Q: The target is a winged helix-turn-helix domain-containing protein from Methanobrevibacter: MLFDIPLCTIIEDEEISDEELEKLLDELEDLTDEKQDMEIISLLSRSKKRLEVLESLKNENKIPSVISKDINDSSHHISKYLKTLKESGLVVCLNENDKRYRYYSITPKGTKYLNIVKNKK

The starting binder is a nanobody: QVQLQESGGGLVQPGGSLRLSCAASGSSFKYMIVGWYRQAPGKQREQVATINHQGNPYYADSVKGRFTISRDNAKNTVYLQMNSLKPEDTAVYYCNAREQGSGPGAYESWGQGTQVTVSS

Here is the predicted structure of the unmutated complex.
């Protein structure tokens, strides 16, 4: 089982075809999309507060103090929820350069998952 | 990726009005967050107005009440209606579009700009 065969030859003999590689990459992309869906649905389902923040932004751009009032929670907690939602691509800040009054918007991805979670009882 | 083309700039007297257009080409316009920015000579580029995919706007304080941003998804176009123009509004106005909001794979595109000059 042996070292008389160069490593490049062994690698080439085990090399999959371009067609097989493309099929494998397509399958991995599909599995990755399904995994992301489950992770986001879980993130929203495990925290009613994250879901309430997202729903508060459903029809209107808001600053954190308005969101805090809408869901009756502290501004510190709102900042944490917004950070998590932003990192997942569910919300976006419309004016990143103004640190006094940051306006947040739900994204199309946020609308998609809000509807999915709200329609599952 | 999206390509953006601004139009509608020009010279106007104080108190006048202009309407800027930002025409988008590409497959994703209806999912985009589109904004207008401006840059006067010697100044930093500043945000003017932004409109999200649902049509909900944000305005900078300096233009609130005078400018209106709107979108027409059928024409893949965003408009900036500028009323009660002041000399301070003189700048190059740029259209900006962001796909998918923020996060991995987000793209940002800029137009080439259109000059607005408000002068008596």
């Amino acid at each position: 089982m042996l070292f008389d065969i160069p490593l490049c030859t062994i690698i080439e003999d085990e090399e999959i075809s371009d067609e097989e590689l493309e099929k494998l990459l397509d399958e991995l992309e599909d599995l990755t999309d399904e995994k992301q869906d489950m992770e986001i649905i879980s993130l929203l389902s495990r925290s009613k507060k994250r879901l309430e923040v997202l729903e508060s932004l459903k029809n209107e751009n808001k600053i954190p103090s308005v969101i805090s009032k809408d869901i009756n929670d502290s501004s510190h907690h709102i900042s944490k929820y917004l950070k998590t939602l932003k990192e997942s691509g569910l919300v976006v800040c419309l004016n990143e350069n103004d640190k006094r009054y940051r306006y947040y918007s739900i994204t199309p991805k946020g609308t998609k998952y809000l509807n999915i979670v709200k329609n599952k009882k | 990726q999206v390509q953006l083309q601004e139009s509608g700039g020009g010279l106007v007297q104080p108190g006048g009005s202009l309407r800027l257009s930002c025409a988008a080409s590409g497959s994703s316009f209806k999912y985009m967050i589109v904004g207008w920015y401006r840059q006067a000579p010697g100044k930093q580029r500043e945000q003017v107005a932004t409109i999200n995919h649902q049509g909900n706007p944000y305005y900078a304080d300096s233009v609130k009440g005078r400018f209106t941003i709107s979108r027409d998804n059928a024409k893949n176009t965003v408009y900036l209606q500028m009323n009660s123009l002041k000399p301070e509004d003189t700048a190059v106005y740029y259209c900006n579009a962001r796909e998918q909001g923020s996060g991995p794979g987000a793209y940002e595109s800029w137009g080439q700009g259109t000059q607005v000059t408000v002068s008596s």

How does it sit?

A: Mainly through CDR2. Numbering each chain sequentially, binder Asn52 hydrogen-bonds to target Asn61 and Ser105, while binder Gln54, Asn56 and Pro57 bond along the target's Lys58 to Asn61 stretch. Binder His53 rests against target Thr107 and Pro108, and binder Tyr58 against target Leu94, Asn95 and Tyr103. In CDR1, Tyr31 meets target Pro108, and Ile33 meets target Val92 and Leu94. Framework Gln47 and CDR3's Arg98 bond to the target backbone at Leu94 and Cys93, respectively.

All structures and effects on binding here are computed, not measured. Each round makes substitutions in the reference, the best binder so far.

Q: Is Q54V+N56L good or bad for binding?

A: Bad, by prediction, so the start remains the reference. Binder Gln54 and Asn56 bond to the backbone of target Lys58 and Asn59, which valine and leucine side chains cannot do. That may explain the loss, but the variant has no reliable pose.

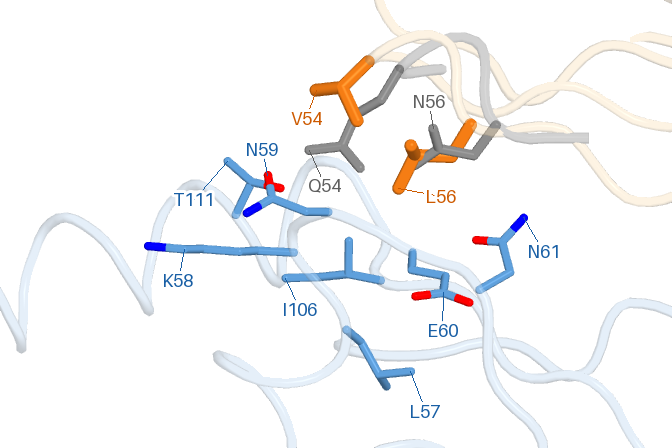
Q54V+N56L near target Lys58, Asn59 and Asn61, with old side chains gray, new ones orange and target residues blue. These views use one predicted model apiece and draw its polar contacts as dashes; some don't hold up in repeat predictions, and the text doesn't count them.

Q: Would ordering Y58G+S102I give me a better binder?

A: No, a far worse one is predicted, with no trustworthy placement. Glycine removes the binder ring lying against target Leu94, Asn95 and Tyr103, whereas binder Ser102 only grazes target Gly89 and Val92. The missing ring is a plausible cause, though neither change is isolated.

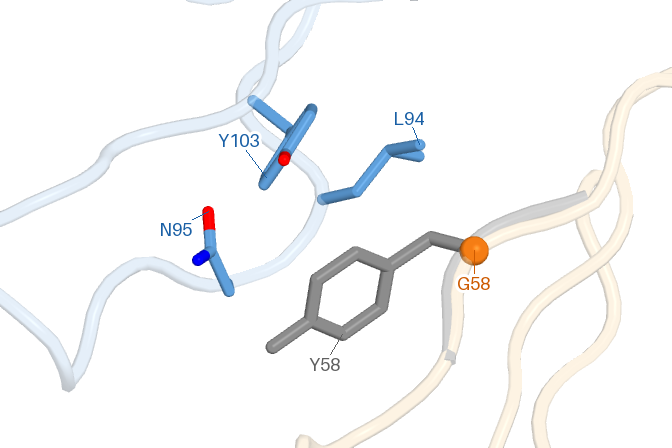
Y58G, laid onto the earlier pose, beside target Leu94, Asn95 and Tyr103.

Q: Is Q54L+G101L stronger or weaker than the reference?

A: Far weaker in the prediction, and its pose is uncertain. Binder Leu54 cannot keep glutamine's bond to target Lys58. Binder Gly101 just brushes target Thr107, and leucine there might crowd the surface or restrict CDR3.

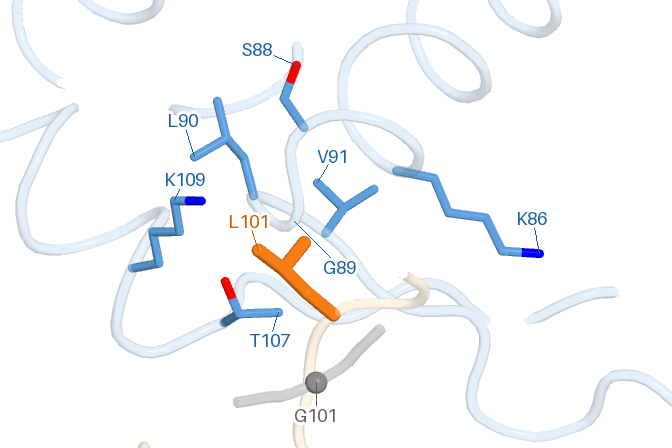
G101L, laid onto the earlier pose, near target Gly89, Thr107 and Lys109.

Q: Good or bad for binding: Y58D+R98N?

A: Very bad, as computed, with no dependable pose. Aspartate would put a small, charged group where the binder's ring covers target Leu94 and Tyr103. Asparagine may be too short to reach the backbone of target Cys93 as binder Arg98 does.

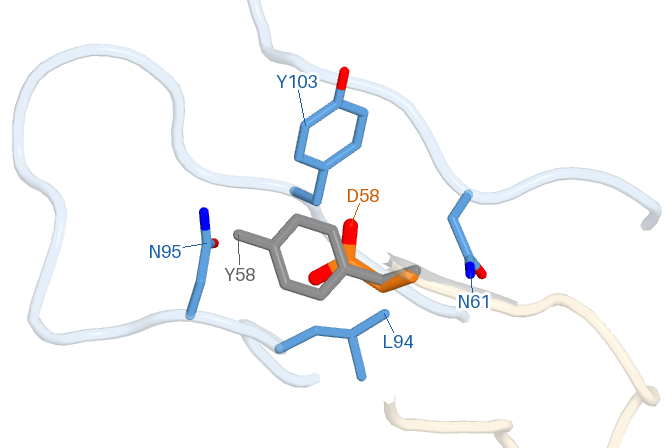
Y58D, laid onto the earlier pose, beside target Leu94, Asn95 and Tyr103.

Q: Would H53W+N56G give me a better binder than I have now?

A: Yes, it is predicted to bind better and becomes the reference. Binder Trp53 keeps histidine's packing against target Thr107 and Pro108, extends to Thr111 and bonds to the backbone of Ile106. The larger ring, with its NH donor, seems to suit this patch. Binder Gly56 gives up the bond to target Asn59 but keeps its backbone bond to Asn61. The gain belongs to the pair.

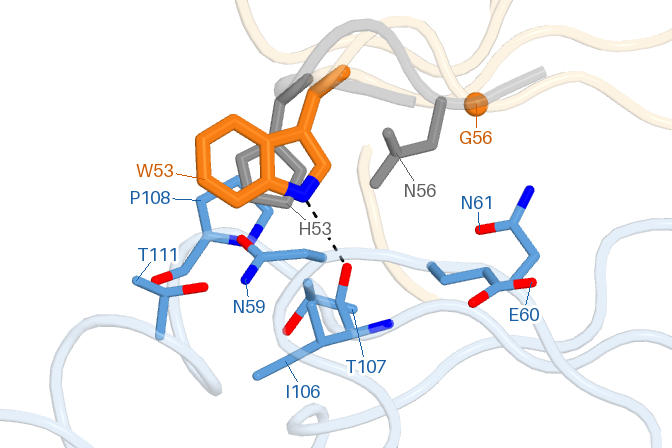
H53W+N56G with target Asn61, Ile106, Thr107, Pro108 and Thr111.

Q: Which describes N52R+P57S, stronger or weaker?

A: Much weaker, the prediction says, and it cannot be placed reliably. Binder Asn52 links target Asn61 and Ser105, a spacing arginine may be too long for. Binder Pro57 hardly meets the target now, but its rigidity could help shape CDR2.

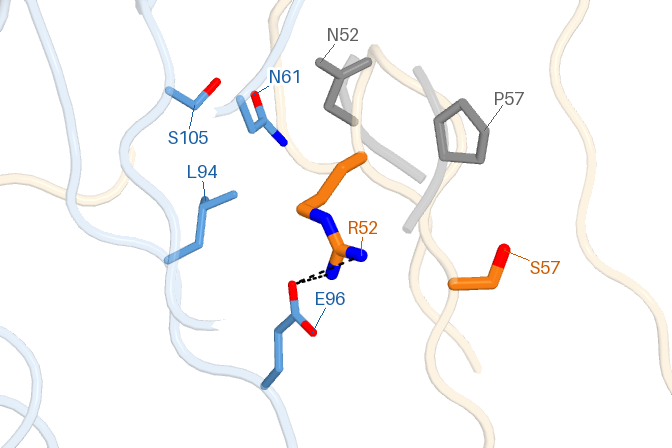
N52R+P57S near target Asn61, Leu94 and Ser105.

Q: Is Y31S+G56Y good or bad?

A: Very bad for predicted binding, leaving the pose unresolved. Serine removes the binder ring touching target Pro108. Tyrosine adds bulk where binder Gly56 bonds to target Asn61, perhaps straining the turn. Either could be responsible.

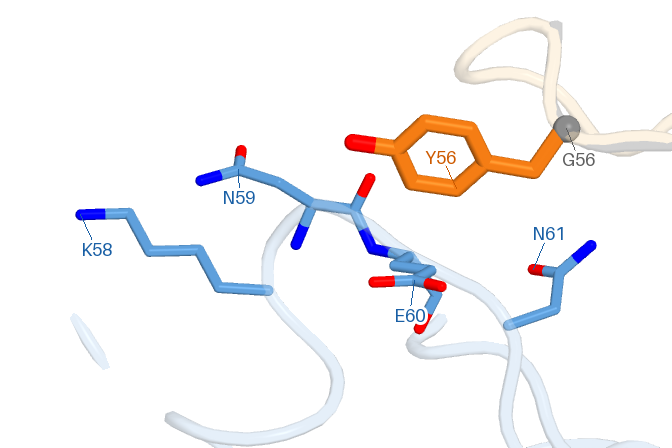
G56Y, laid onto the earlier pose, beside target Lys58 through Asn61.

Q: Would ordering I33L+Y58W get me a better binder?

A: Yes, as modelled, and both substitutions join the reference. Binder Trp58 covers target Leu94, Asn95 and Tyr103 as tyrosine does, perhaps more fully. Binder Leu33 keeps target Val92 but leaves Leu94. Elsewhere, binder Gln100 gains bonds to target Ser105 and the Ile106 backbone, while binder Gly56 loses its bond to target Asn61, so the benefit may be partly indirect.

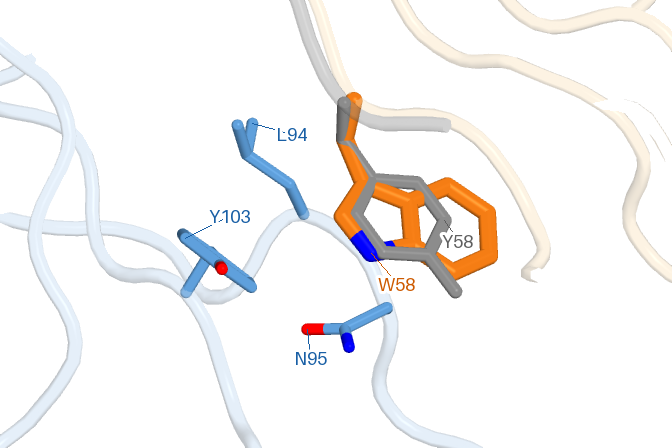
Y58W against target Leu94, Asn95 and Tyr103.

Q: Is W53L+G56N a stronger binder or a weaker one?

A: A far weaker one is expected, and no clear pose emerges. Leucine has neither the broad ring that binder Trp53 lays across target Thr107, Pro108 and Thr111 nor a side-chain donor for Ile106. Binder Asn56 is tolerated in the start, which points toward the lost tryptophan without proving it.

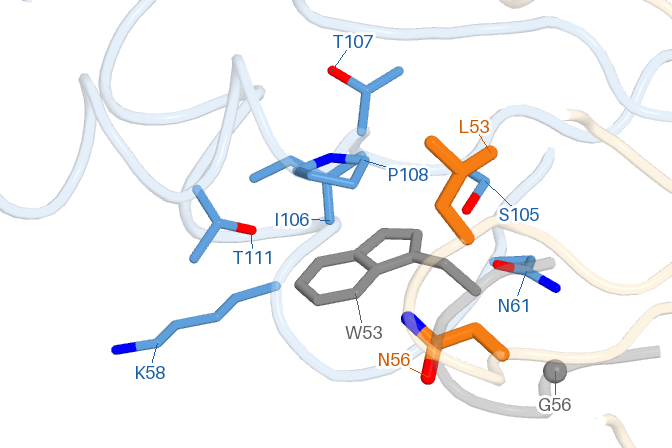
W53L+G56N near target Asn61, Ile106, Pro108 and Thr111.

Q: Does W58Y+R98L help or hurt?

A: It hurts predicted binding. Binder Tyr58 keeps tryptophan's partners, while Leu98 loses arginine's faint touch on target Val92 and Cys93. The binder shifts and gains some contacts, but its Thr50 loses packing and a bond at target Leu94, and its Trp53 loses the bond to target Ile106. Those losses may outweigh the gains.

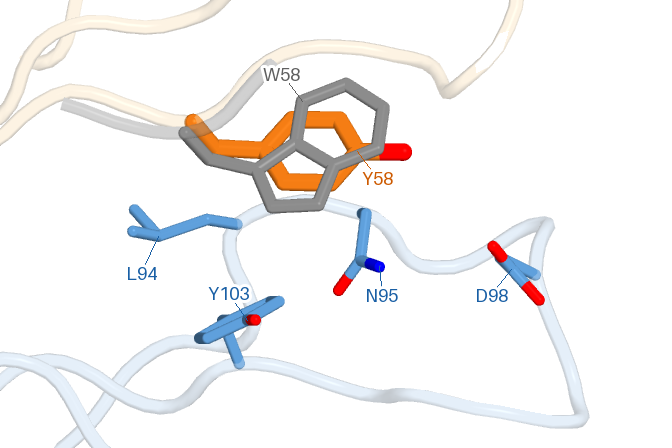
W58Y beside target Leu94, Asn95, Asp98 and Tyr103.

Q: Would L33V+G101Y be a better binder to order?

A: No, it is computed to be worse. Binder Val33 touches target Leu94 as well as Val92, but binder Tyr101 only skims target Gly89. Although binder Arg98 regains its bond to target Cys93, binder Gln100 loses its hold on target Val92, Ser105 and Ile106, possibly disturbed by its bulky new neighbor.

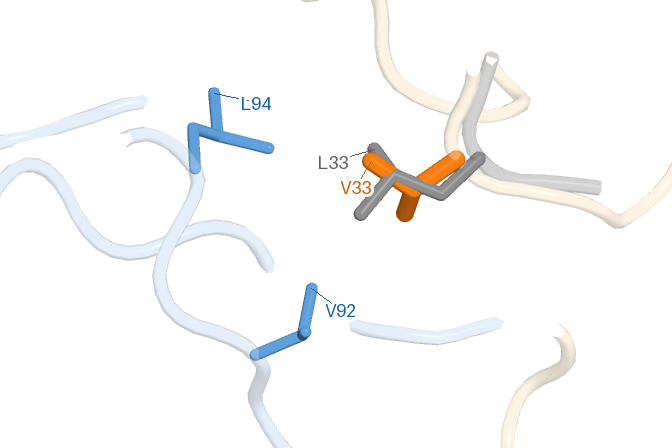
L33V beside target Val92 and Leu94.

Q: Stronger or weaker than the reference: Y31F+M32V?

A: Stronger, by prediction, making it the new reference. Binder Phe31 gives up tyrosine's contact with target Pro108. Binder Val32, replacing a methionine with no lasting contact, settles against target Val92, Thr107 and Pro108, where a compact hydrophobic group seems to fit. Binder Leu33 also reaches target Leu94, and binder Gln100 trades target Val92, Ser105 and Ile106 for Lys109. Neither substitution is tested alone.

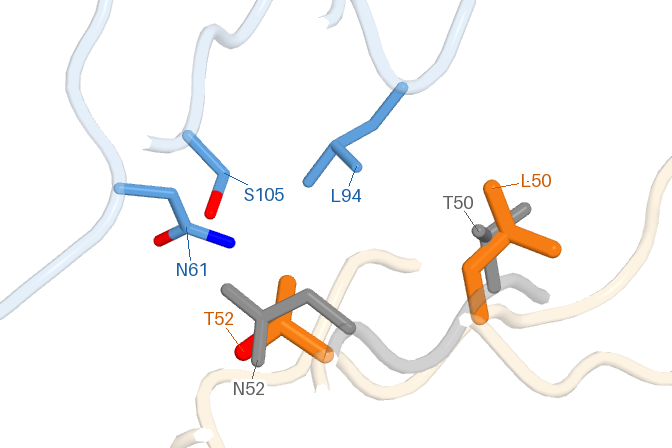
T50L+N52T beside target Asn61, Leu94 and Ser105.

Q: That skips T50L+N52T, the round just before Y31F+M32V. Against the reference that still has Tyr31 and Met32, is it good or bad?

A: Very bad, as predicted, so it is not kept. Binder Thr50 bonds to the backbone of target Leu94, and binder Asn52 to target Ser105, whereas their replacements merely lean on Leu94. The pose moves, losing packing at target Val92, Pro108 and Thr111, which suggests those bonds help align the binder. The reference carried forward is therefore the one with Y31F+M32V.

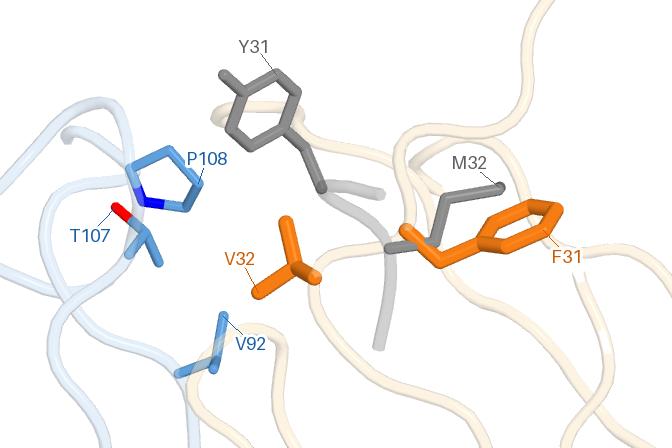
Y31F+M32V with target Val92, Thr107 and Pro108.

Q: Would adding V32L+W58M give me a better binder?

A: No, a worse one is predicted. Binder Leu32 loses valine's packing, perhaps being too long for the spot. Binder Met58 keeps tryptophan's partners but lacks its flat face. The pose shifts, bringing binder Lys30 into a salt bridge with target Glu27 and binder Phe31 against target Glu27 and Leu28, while binder Thr50 stops packing against target Leu94.

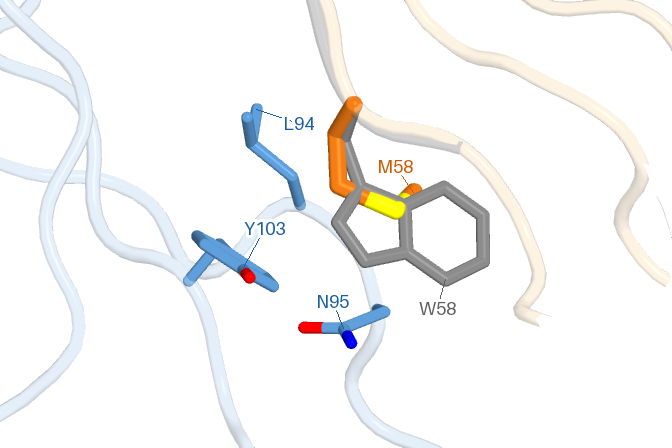
W58M, with the old binder laid onto the new pose, beside target Leu94, Asn95 and Tyr103.

Q: Is P57M+W58F stronger or weaker?

A: Far weaker, as modelled. Binder Phe58 holds target Asn95 and Tyr103 but not Leu94, and binder Met57 scarcely reaches target Asn61. Binder Pro104 gains a backbone bond to target Gly89. These modest changes do not fully explain so large a drop; losing proline's rigidity may contribute.

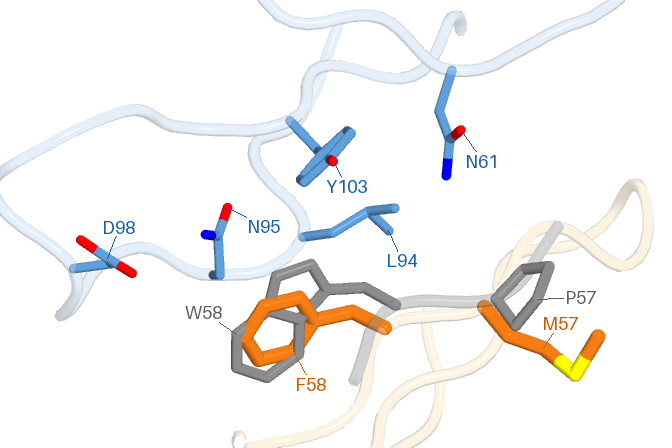
P57M+W58F near target Asn61, Leu94, Asn95 and Tyr103.

Q: Good or bad for binding: L33H+S102G?

A: Very bad in the prediction, with no credible pose. Histidine would bring a polar ring to target Val92 and Leu94, which binder Leu33 covers. Binder Ser102 has no stable contact, though glycine could loosen CDR3.

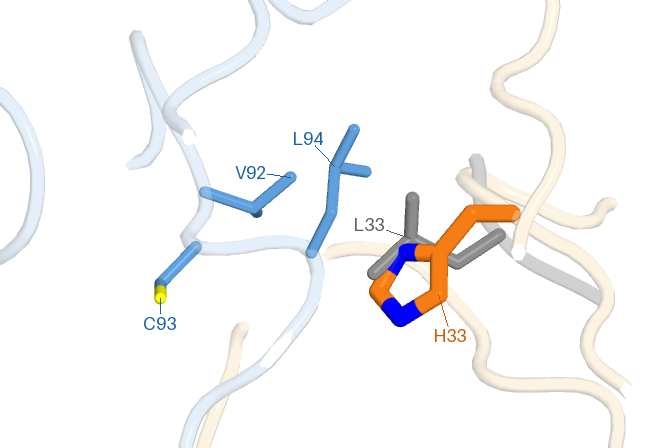
L33H beside target Val92, Cys93 and Leu94.

Q: Which design is best overall?

A: The one carrying Y31F+M32V+I33L+H53W+N56G+Y58W, predicted to bind far better than the start, with a confidently modelled interface: QVQLQESGGGLVQPGGSLRLSCAASGSSFKFVLVGWYRQAPGKQREQVATINWQGGPWYADSVKGRFTISRDNAKNTVYLQMNSLKPEDTAVYYCNAREQGSGPGAYESWGQGTQVTVSS

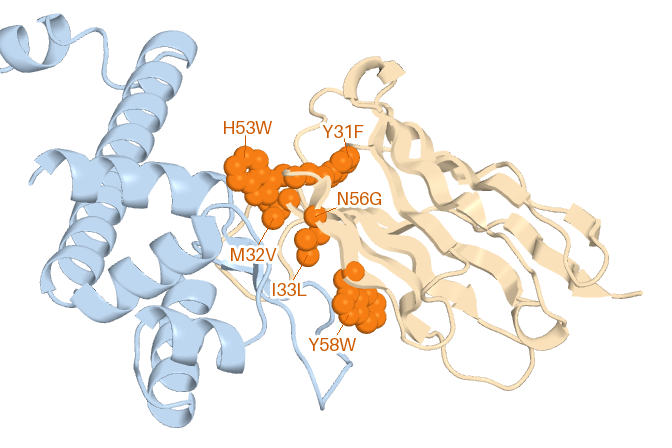
The final complex, with the target pale blue, the binder pale orange and side chains that differ from the start as orange spheres.

Q: What does this target want from a binder?

A: The predictions favor large aromatics in CDR2: Trp53 across target Thr107, Pro108 and Thr111, bonding to Ile106, and Trp58 over target Leu94, Asn95 and Tyr103. In CDR1 they favor aliphatic Val32 and Leu33 around target Val92.

Polar side chains appear to set the alignment. Binder Gln47 and Thr50 bond to the backbone of target Leu94, binder Asn52 to target Asn61 and Ser105, and binder Gln54 and Gln100 to the backbones of target Lys58 and Lys109, respectively. Binder Asp61 adds a salt bridge to target Arg100.

The predictions disfavor shrinking the tryptophans, making binder positions 50 or 54 hydrophobic, replacing Asn52 or Pro57, putting histidine at 33, and adding bulk at Val32, Gly56 or Gly101. Because every round pairs its substitutions, each single-position preference remains an inference.